Student: The target is FabZ, the 3-hydroxyacyl-[acyl-carrier-protein] dehydratase from Francisella philomiragia, an enzyme of bacterial fatty acid synthesis. Its sequence: MSQFDEKNKHIDVMGIRKILPHRYPFALLDKIVDWSIEDRTIVAHKNVTINEDFFNGHFPEFPVMPGVLIVEAMAQATAILGELMAETLFAHVVAKAGGGRRTFMLAGIDKVRVKRPVVPGDVLVIESRMVKQKNIICTAESVAKVDGQIVCSAELMAAYKDY
The binder to improve is a 93-residue minibinder. Its starting sequence: GDDDDDDEFEKYNKEYAEKFLKFLLKFLGDFSEEMQDKWEAIKNAKDPEEREELFEEFLEELEEVLIELGYDENFIQIFLRIIRFTYVIIFNS

Predicted complex (target, then binder):
């Protein structure tokens, strides 16, 4: 049963591991709760817990999730969307490259705004959308929210690289 | 906007990004102090062009160190991406 069928909008952590090679301590996403190839959108969750390594020993009086890791989580959600879209958009090109090389590569970030602190107990809800695609070059808009309020926003630039 | 509240949180976020970068450099074991010194040189660059040149050299050396220490390619690529995001947050936001 394919976990990448749009009828199954949820992708658990084991499904994410099949799409992205990311492992501890950089596997930031806990699950995908919605995605659409037609709309070019994805929604991902990260539970922020007190046991995260990035809270260990280096904060003032309050543990606060580093803004750079919020952006990285947004990049990972966007990369998952890019990989899901690539399987549909470029299936014959990927097959020619000799079996399963996946090359959605983040190339940059822009318009980064980290607006609110993120603390243990929060659920980071990440929403990304591919807003421009010209050949292999993509631009995505991504926001992260806690309790419905934007905590971070950014524009992500990426490419599908041919081998 | 660029309100005073945004400026205050932006400064805090930049300081926190740097503290987190220094935490990440601890993954470099015996190379940690040398790489922290190189980061200080990037911070103290005279102009943005010199800073970008120093930063790209820093990334190349960082990759070599991570390879020498035996980290796998996936770890290395994410590590370098987080470092680049840190640079953008500190200097380009």
């Amino acid at each position: 049963m394919s976990q990448f069928d749009e009828k199954n909008k949820h992708i658990d952590v084991m499904g994410i591991r099949k799409i992205l090679p990311h492992r501890y301590p950089f596997a930031l996403l806990d699950k995908i709760v919605d995605w659409s190839i037609e709309d070019r959108t994805i929604v991902a969750h990260k539970n922020v817990t007190i046991n995260e390594d990035f809270f260990n020993g280096h904060f003032p009086e309050f543990p606060v999730m580093p803004g750079v890791l919020i952006v990285e989580a947004m990049a990972q959600a966007t990369a998952i969307l890019g990989e899901l879209m690539a399987e549909t958009l470029f299936a014959h090109v990927v097959a020619k490259a000799g079996g399963g090389r996946r090359t959605f590569m983040l190339a940059g970030i822009d318009k980064v705004r980290v607006k609110r602190p993120v603390v243990p107990g929060d659920v980071l809800v990440i929403e990304s959308r591919m807003v421009k695609q010209k050949n292999i070059i993509c631009t995505a808009e991504s926001v992260a929210k806690v309790d419905g309020q934007i905590v971070c926003s950014a524009e992500l630039m990426a490419a599908y690289k041919d081998y | 906007g660029d309100d005073d509240d945004d400026d205050e949180f932006e400064k805090y976020n930049k300081e926190y990004a740097e503290k987190f970068l220094k935490f990440l450099l601890k993954f470099l074991g015996d190379f940690s102090e040398e790489m922290q010194d190189k980061w200080e040189a990037i911070k103290n660059a005279k102009d943005p062009e010199e800073r970008e040149e120093l930063f790209e050299e820093f990334l190349e050396e960082l990759e070599e160190v991570l390879i020498e220490l035996g980290y796998d390619e996936n770890f290395i690529q994410i590590f370098l991406r987080i470092i680049r995001f840190t640079y953008v947050i500190i200097f380009n936001s």
Where does it sit?

Tutor: Two of its helices, 1 and 4, do the modelled work. Helix 1 lies along the target's F54, H58, F59, V64 and P66, with binder F9 near the target's V114–P117 loop. Helix 4 covers the target's P21–F26 loop, the helix carrying V68, L69, V71, E72 and A75, and strand residue I109. Most of this surface is greasy, with H22, H58 and E72 as polar spots. Every structure and verdict here is a model's computed opinion of the interface; nothing has been measured at the bench.

Student: Round one is F20N/F75L, with F20 on helix 1 and F75 on helix 4. Which way does binding to the target move?

Tutor: Downward: predicted binding deteriorates badly, so the starting design stays the incumbent. F20 had nestled against the target's F54, P66, V68 and L69, and F75 against P25 and F26. In the variant, neither new side chain settles into a reliable position. A polar asparagine probably suits the greasy patch around F20 poorly, but the pair can't be separated.

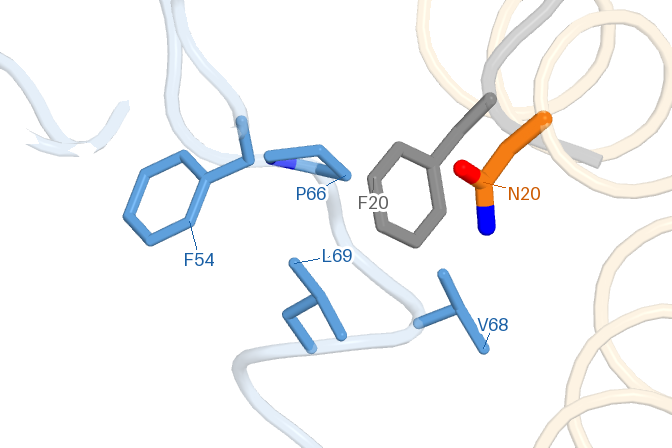
Close-up of F20N, with the old side chain in gray, the new one in orange and the target's F54, P66, V68 and L69 in blue. The close-ups each come from a single predicted structure, whose polar contacts are dashed; only those that persist from model to model count as bonds in the text.

Student: Next, N74W/I78T, both on helix 4. Should I expect it to leave binding intact, or change it?

Tutor: Change it, for the better, by the model's estimate, and both mutations carry forward. N74's side chain had hydrogen-bonded to the backbone of the target's P21. W74 gives that up but spreads over P21, H22, R23 and F26. T78 keeps I78's contacts with H22 and F26, and adds a hydrogen bond to H22 and contact with E72. A likely reason is that a large aromatic covers more of the loop while threonine offers H22 a polar partner. The round doesn't say which matters more.

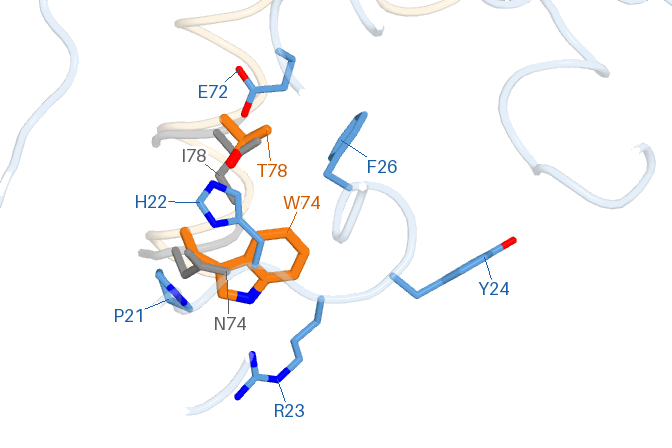
Close-up of N74W and I78T with the target's P21, H22, R23, Y24, F26 and E72.

Student: Then I82F, also on helix 4. Is this variant a downgrade from the incumbent?

Tutor: Yes, a steep downgrade in the predictions, and I82 stays. I82 touches the target's F26, V68, L69 and E72; the model finds no dependable placement for F82. Phenylalanine is just as greasy but bulkier, so size may be the problem.

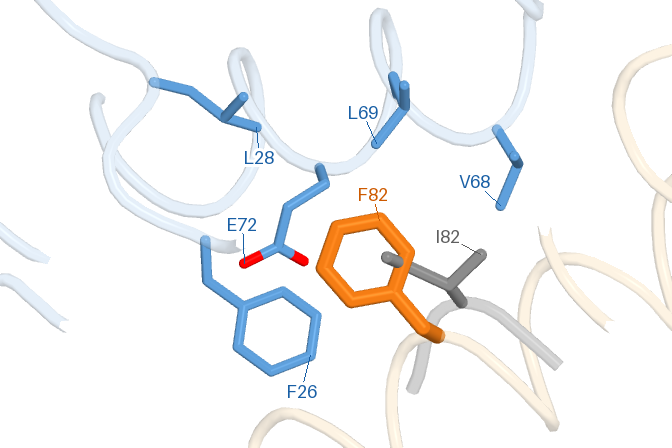
Close-up of I82F with the target's F26, L28, V68, L69 and E72.

Student: One turn further along helix 4 is F85N. Would it destabilise the complex?

Tutor: Yes, the complex is predicted to be strongly destabilised, so F85 stays. F85 sits among the target's V68, V71, E72, A75 and I109, while N85 has no trustworthy position. The mutation is alone here, so the loss belongs to it. Putting a polar group among mostly greasy neighbours is the probable cause.

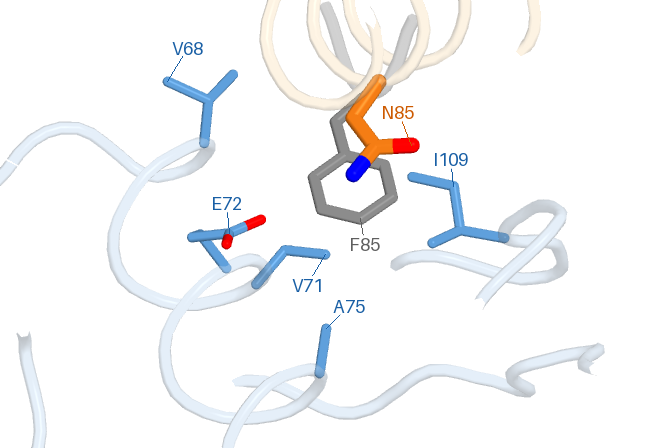
Close-up of F85N with the target's V68, V71, E72, A75 and I109.

Student: Back on helix 1, Y16S. An improvement or a regression?

Tutor: An improvement, as modelled, and S16 joins the incumbent. Y16 had leaned on the target's H58 and F59. S16 drops the F59 contact but hydrogen-bonds to H58. Nearby, binder N13 gains a side-chain hydrogen bond to the backbone of V114, and binder F20 now reaches H58. Perhaps a small polar residue simply suits the histidine better than a bulky ring.

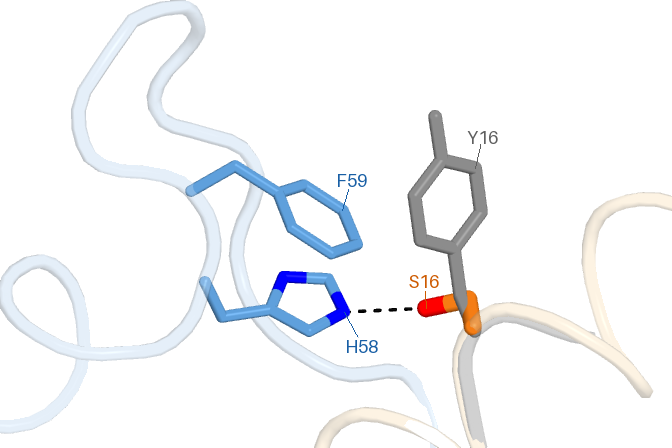
Close-up of Y16S with the target's H58 and F59.

Student: Now I82N. What is its impact on binding strength?

Tutor: Predicted binding strength falls sharply, and I82 is kept. N82 still meets the target's V68 and even hydrogen-bonds to E72, but loses F26 and L69. Elsewhere, S16 loses its hydrogen bond to H58 and F23 its contact with G57. The new polar bond apparently doesn't repay the lost greasy contact.

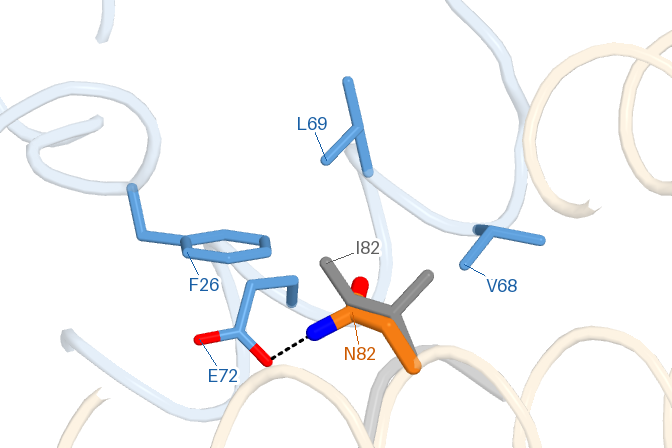
Close-up of I82N with the target's F26, V68, L69 and E72.

Student: A triple: Y12F/F23M on helix 1 with W74N on helix 4. Which direction?

Tutor: Downward, and by a lot in the predictions; none of the three is kept. F12 gains firm contact with the target's F59, F62 and V64, where Y12 only grazed F59 and V64. M23 keeps F23's contact with G57. N74 recovers the hydrogen bond to P21's backbone but abandons H22, R23 and F26, and I82 loses L69. Losing the broad tryptophan is the natural suspect, though three mutations moved together.

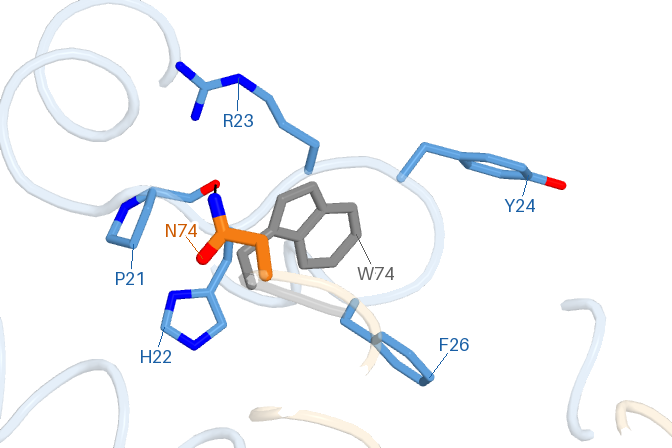
Close-up of W74N with the target's P21, H22, R23, Y24 and F26.

Student: Next, K19A on helix 1 with F85I on helix 4. Is binding left intact, or changed?

Tutor: Changed, for the better, the model expects, and both carry forward. A19 still touches the target's F59, as K19 did. I85 keeps V68, V71, E72 and I109 but loses A75, and binder V88 loses I109. The contacts shrink slightly, so they don't explain the gain. They do show that isoleucine keeps position 85 greasy.

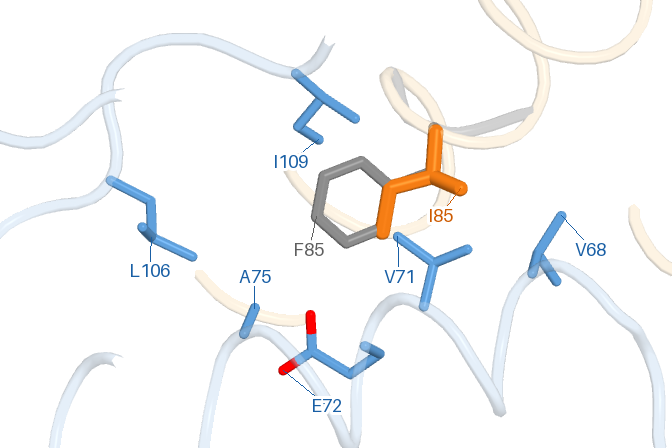
Close-up of F85I with the target's V68, V71, E72, A75, L106 and I109.

Student: I82N returns, now on this newer incumbent. Downgrade?

Tutor: Yes, a downgrade by prediction, though less severe than before, and I82 remains. I82 was touching the target's F26, L69 and E72; N82 meets only V68 and E72. On helix 1, Y12 and S16 gain contact with F59, and Y12 with V64, but F20 loses F54 and H58, and F23 loses G57. Again, a polar side chain seems a poor swap for a greasy one here.

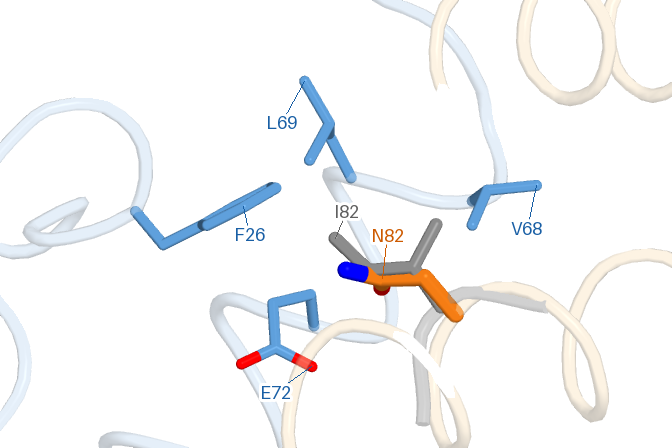
Close-up of I82N in the newer incumbent with the target's F26, V68, L69 and E72.

Student: F20L on helix 1 with V88T on helix 4: would that destabilise the complex?

Tutor: Yes, severely, according to the model, and neither is kept. L20 holds on to the target's V68 and L69 but loses F54, H58 and P66. T88 gives up V112 and merely grazes I109. Leucine is smaller than phenylalanine and has no ring, which may explain the lost reach, but V88T could share the blame.

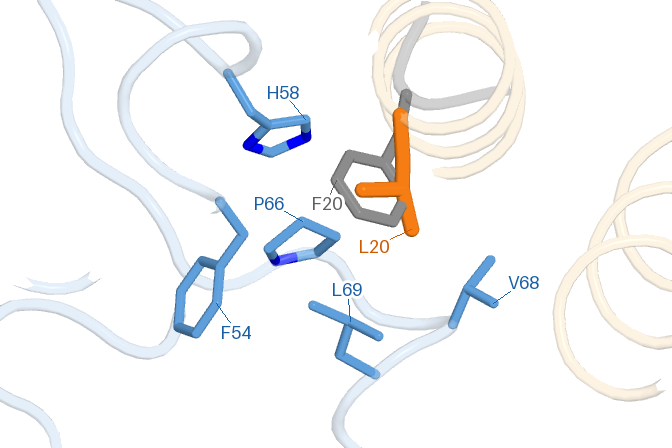
Close-up of F20L with the target's F54, H58, P66, V68 and L69.

Student: E10M/N13D on helix 1, plus F75Y on helix 4. Improvement or regression?

Tutor: A regression in the predictions, so all three are dropped. M10 finds the target's R113, which E10 had not steadily touched, and binder D6 forms a salt bridge with R113. D13 still touches V114 but loses N13's hydrogen bond to its backbone. Y75 keeps F75's contact with F26. The lost hydrogen bond may matter, but no single mutation can be blamed.

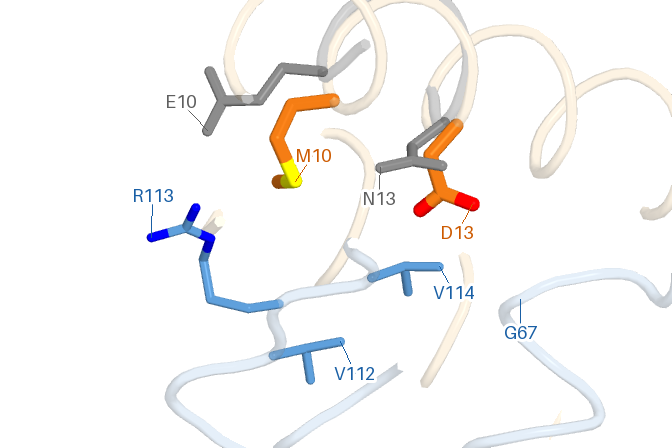
Close-up of N13D and E10M with the target's G67, V112, R113 and V114.

Student: Y12F by itself, then. What does it do to binding strength?

Tutor: Predicted binding strength is about unchanged, so the incumbent keeps Y12. F12 sits firmly against the target's F59, F62 and V64, and S16 gains F59. Against that, F20 loses F54 and H58, and F23 loses G57. Gains and losses plausibly cancel.

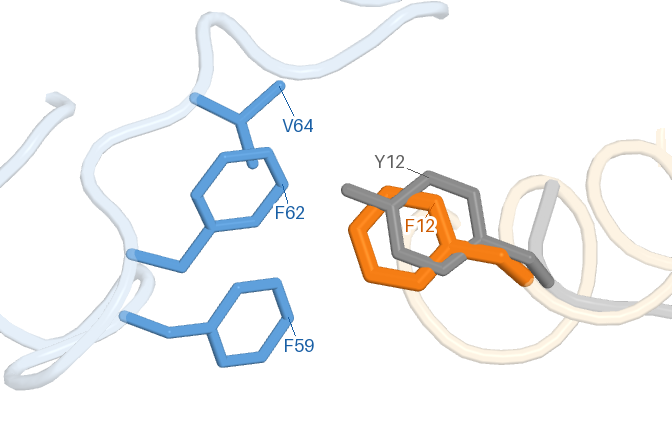
Close-up of Y12F with the target's F59, F62 and V64.

Student: Y12F/F23M again, this time with Q77E on helix 4 and W74 left alone. Which direction?

Tutor: Upward: binding is predicted to improve, and all three carry forward. F12 makes the same contacts with F59, F62 and V64. M23 moves from the target's G57 to H58, and E77 just grazes M105, where Q77 had no steady contact. S16 also gains F59, and binder L24 gains F26. Since Y12F alone was level, the gain probably needs F23M, Q77E or the combination. It also deepens the suspicion that W74N spoiled the earlier triple.

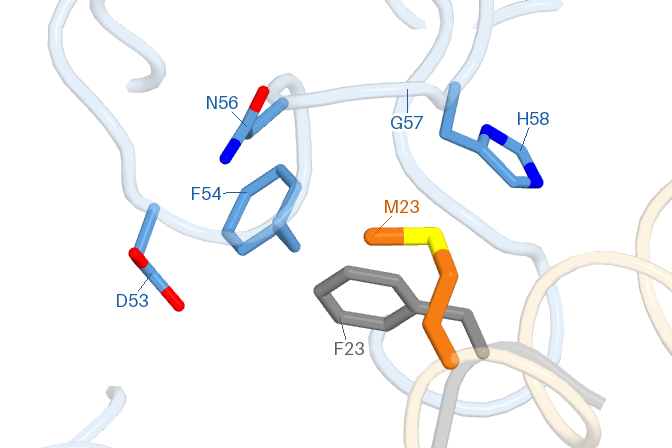
Close-up of F23M with the target's D53, F54, N56, G57 and H58.

Student: F9W on helix 1 with I82D on helix 4. Intact, or changed?

Tutor: Changed, for the worse, in the model's view, and both are rejected. W9 keeps F9's contacts with the target's V114, K115, R116 and P117, and its side chain adds hydrogen bonds to the backbone of V114 and K115. D82 loses F26 and L69, keeping V68 and E72. It puts a negative charge close to E72, also negative, so repulsion is a fair guess at the cause, though the pair was tested together.

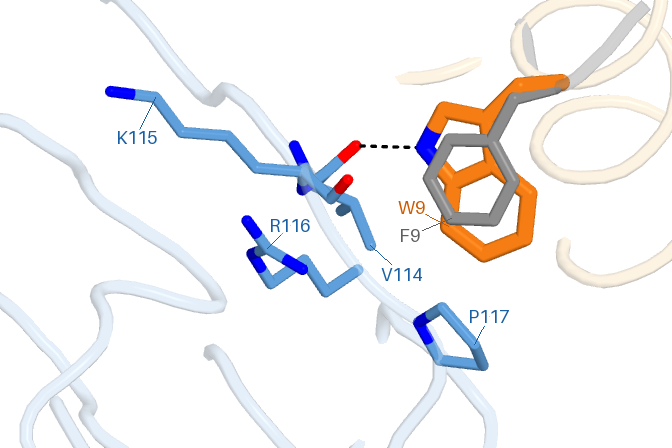
Close-up of F9W with the target's V114, K115, R116 and P117.

Student: R81K/I85Q, both on helix 4. Is that variant a downgrade?

Tutor: Yes, a drastic one by prediction, and the incumbent stands. R81 hydrogen-bonds to the target's H22, forms a salt bridge with E72 and touches I109. I85 lies against V68, V71, E72 and I109. Neither replacement has a believable position. Glutamine is polar where the surroundings are mostly greasy, a likely fault, but the lysine's share is unknown.

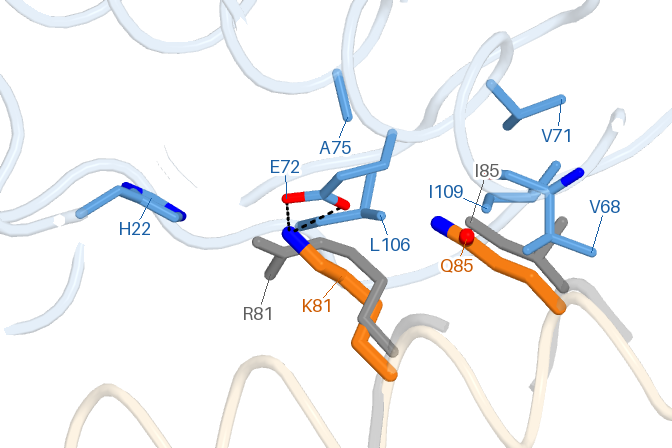
Close-up of I85Q and R81K with the target's H22, V68, V71, E72, A75, L106 and I109.

Student: D3E/S16N/S93D, with S16 on helix 1 and the other two in loops. Does it destabilise the complex?

Tutor: Yes, the complex is predicted to be less stable, so nothing changes. N16 keeps the binder backbone's hydrogen bond to H58 and the contact with F59, but loses S16's side-chain hydrogen bond to H58. F12 also loses F59. Position 3 touches nothing steadily either way, and D93 loses a faint contact with V112. The missing bond at 16 may be the reason, but the three weren't separated.

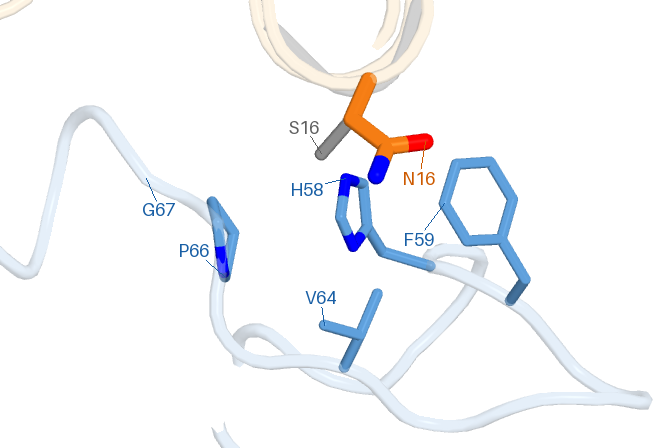
Close-up of S16N with the target's H58, F59, V64, P66 and G67.

Student: That was the last round. Which design finishes as the best?

Tutor: The Y12F/F23M/Q77E variant, which also carries N74W, I78T, Y16S, K19A and F85I. It is predicted to be far better than the start, with a confidently modelled interface. Its sequence: GDDDDDDEFEKFNKESAEAFLKMLLKFLGDFSEEMQDKWEAIKNAKDPEEREELFEEFLEELEEVLIELGYDEWFIETFLRIIRITYVIIFNS

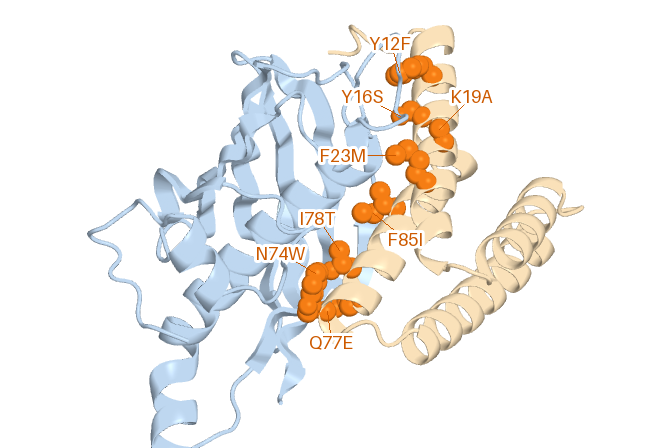
The whole final complex, with the target in pale blue, the binder in pale orange and the side chains that differ from the start as orange spheres.

Student: So what does this target want from a binder?

Tutor: On helix 4, the predictions favor greasy side chains facing the target's V68–E72 helix. Position 82 is the clearest case: isoleucine beats asparagine in two backgrounds and also beats phenylalanine, while aspartate failed alongside F9W. Position 85 accepts phenylalanine or isoleucine; asparagine failed alone, and glutamine failed alongside R81K. Keep R81 for H22 and E72, though lysine was never tried alone. At the P21–F26 loop, a broad tryptophan at 74 with threonine at 78 looks favorable, though they arrived together.

Student: And helix 1?

Tutor: Keep phenylalanine at 20, against F54, P66, V68 and L69; both replacements failed, each with a partner mutation. Serine at 16 suits H58 better than tyrosine, and probably better than asparagine. Phenylalanine at 12 is acceptable against F59, F62 and V64, but no gain alone. Keep N13 for V114's backbone and F9 for the V114–P117 loop, since their replacements were tried only in losing combinations. Above all, avoid polar or negative side chains in the greasy patch around 82 and 85, and don't assume that a new hydrogen bond pays for lost greasy contact. Whether any of these designs really binds is still unknown.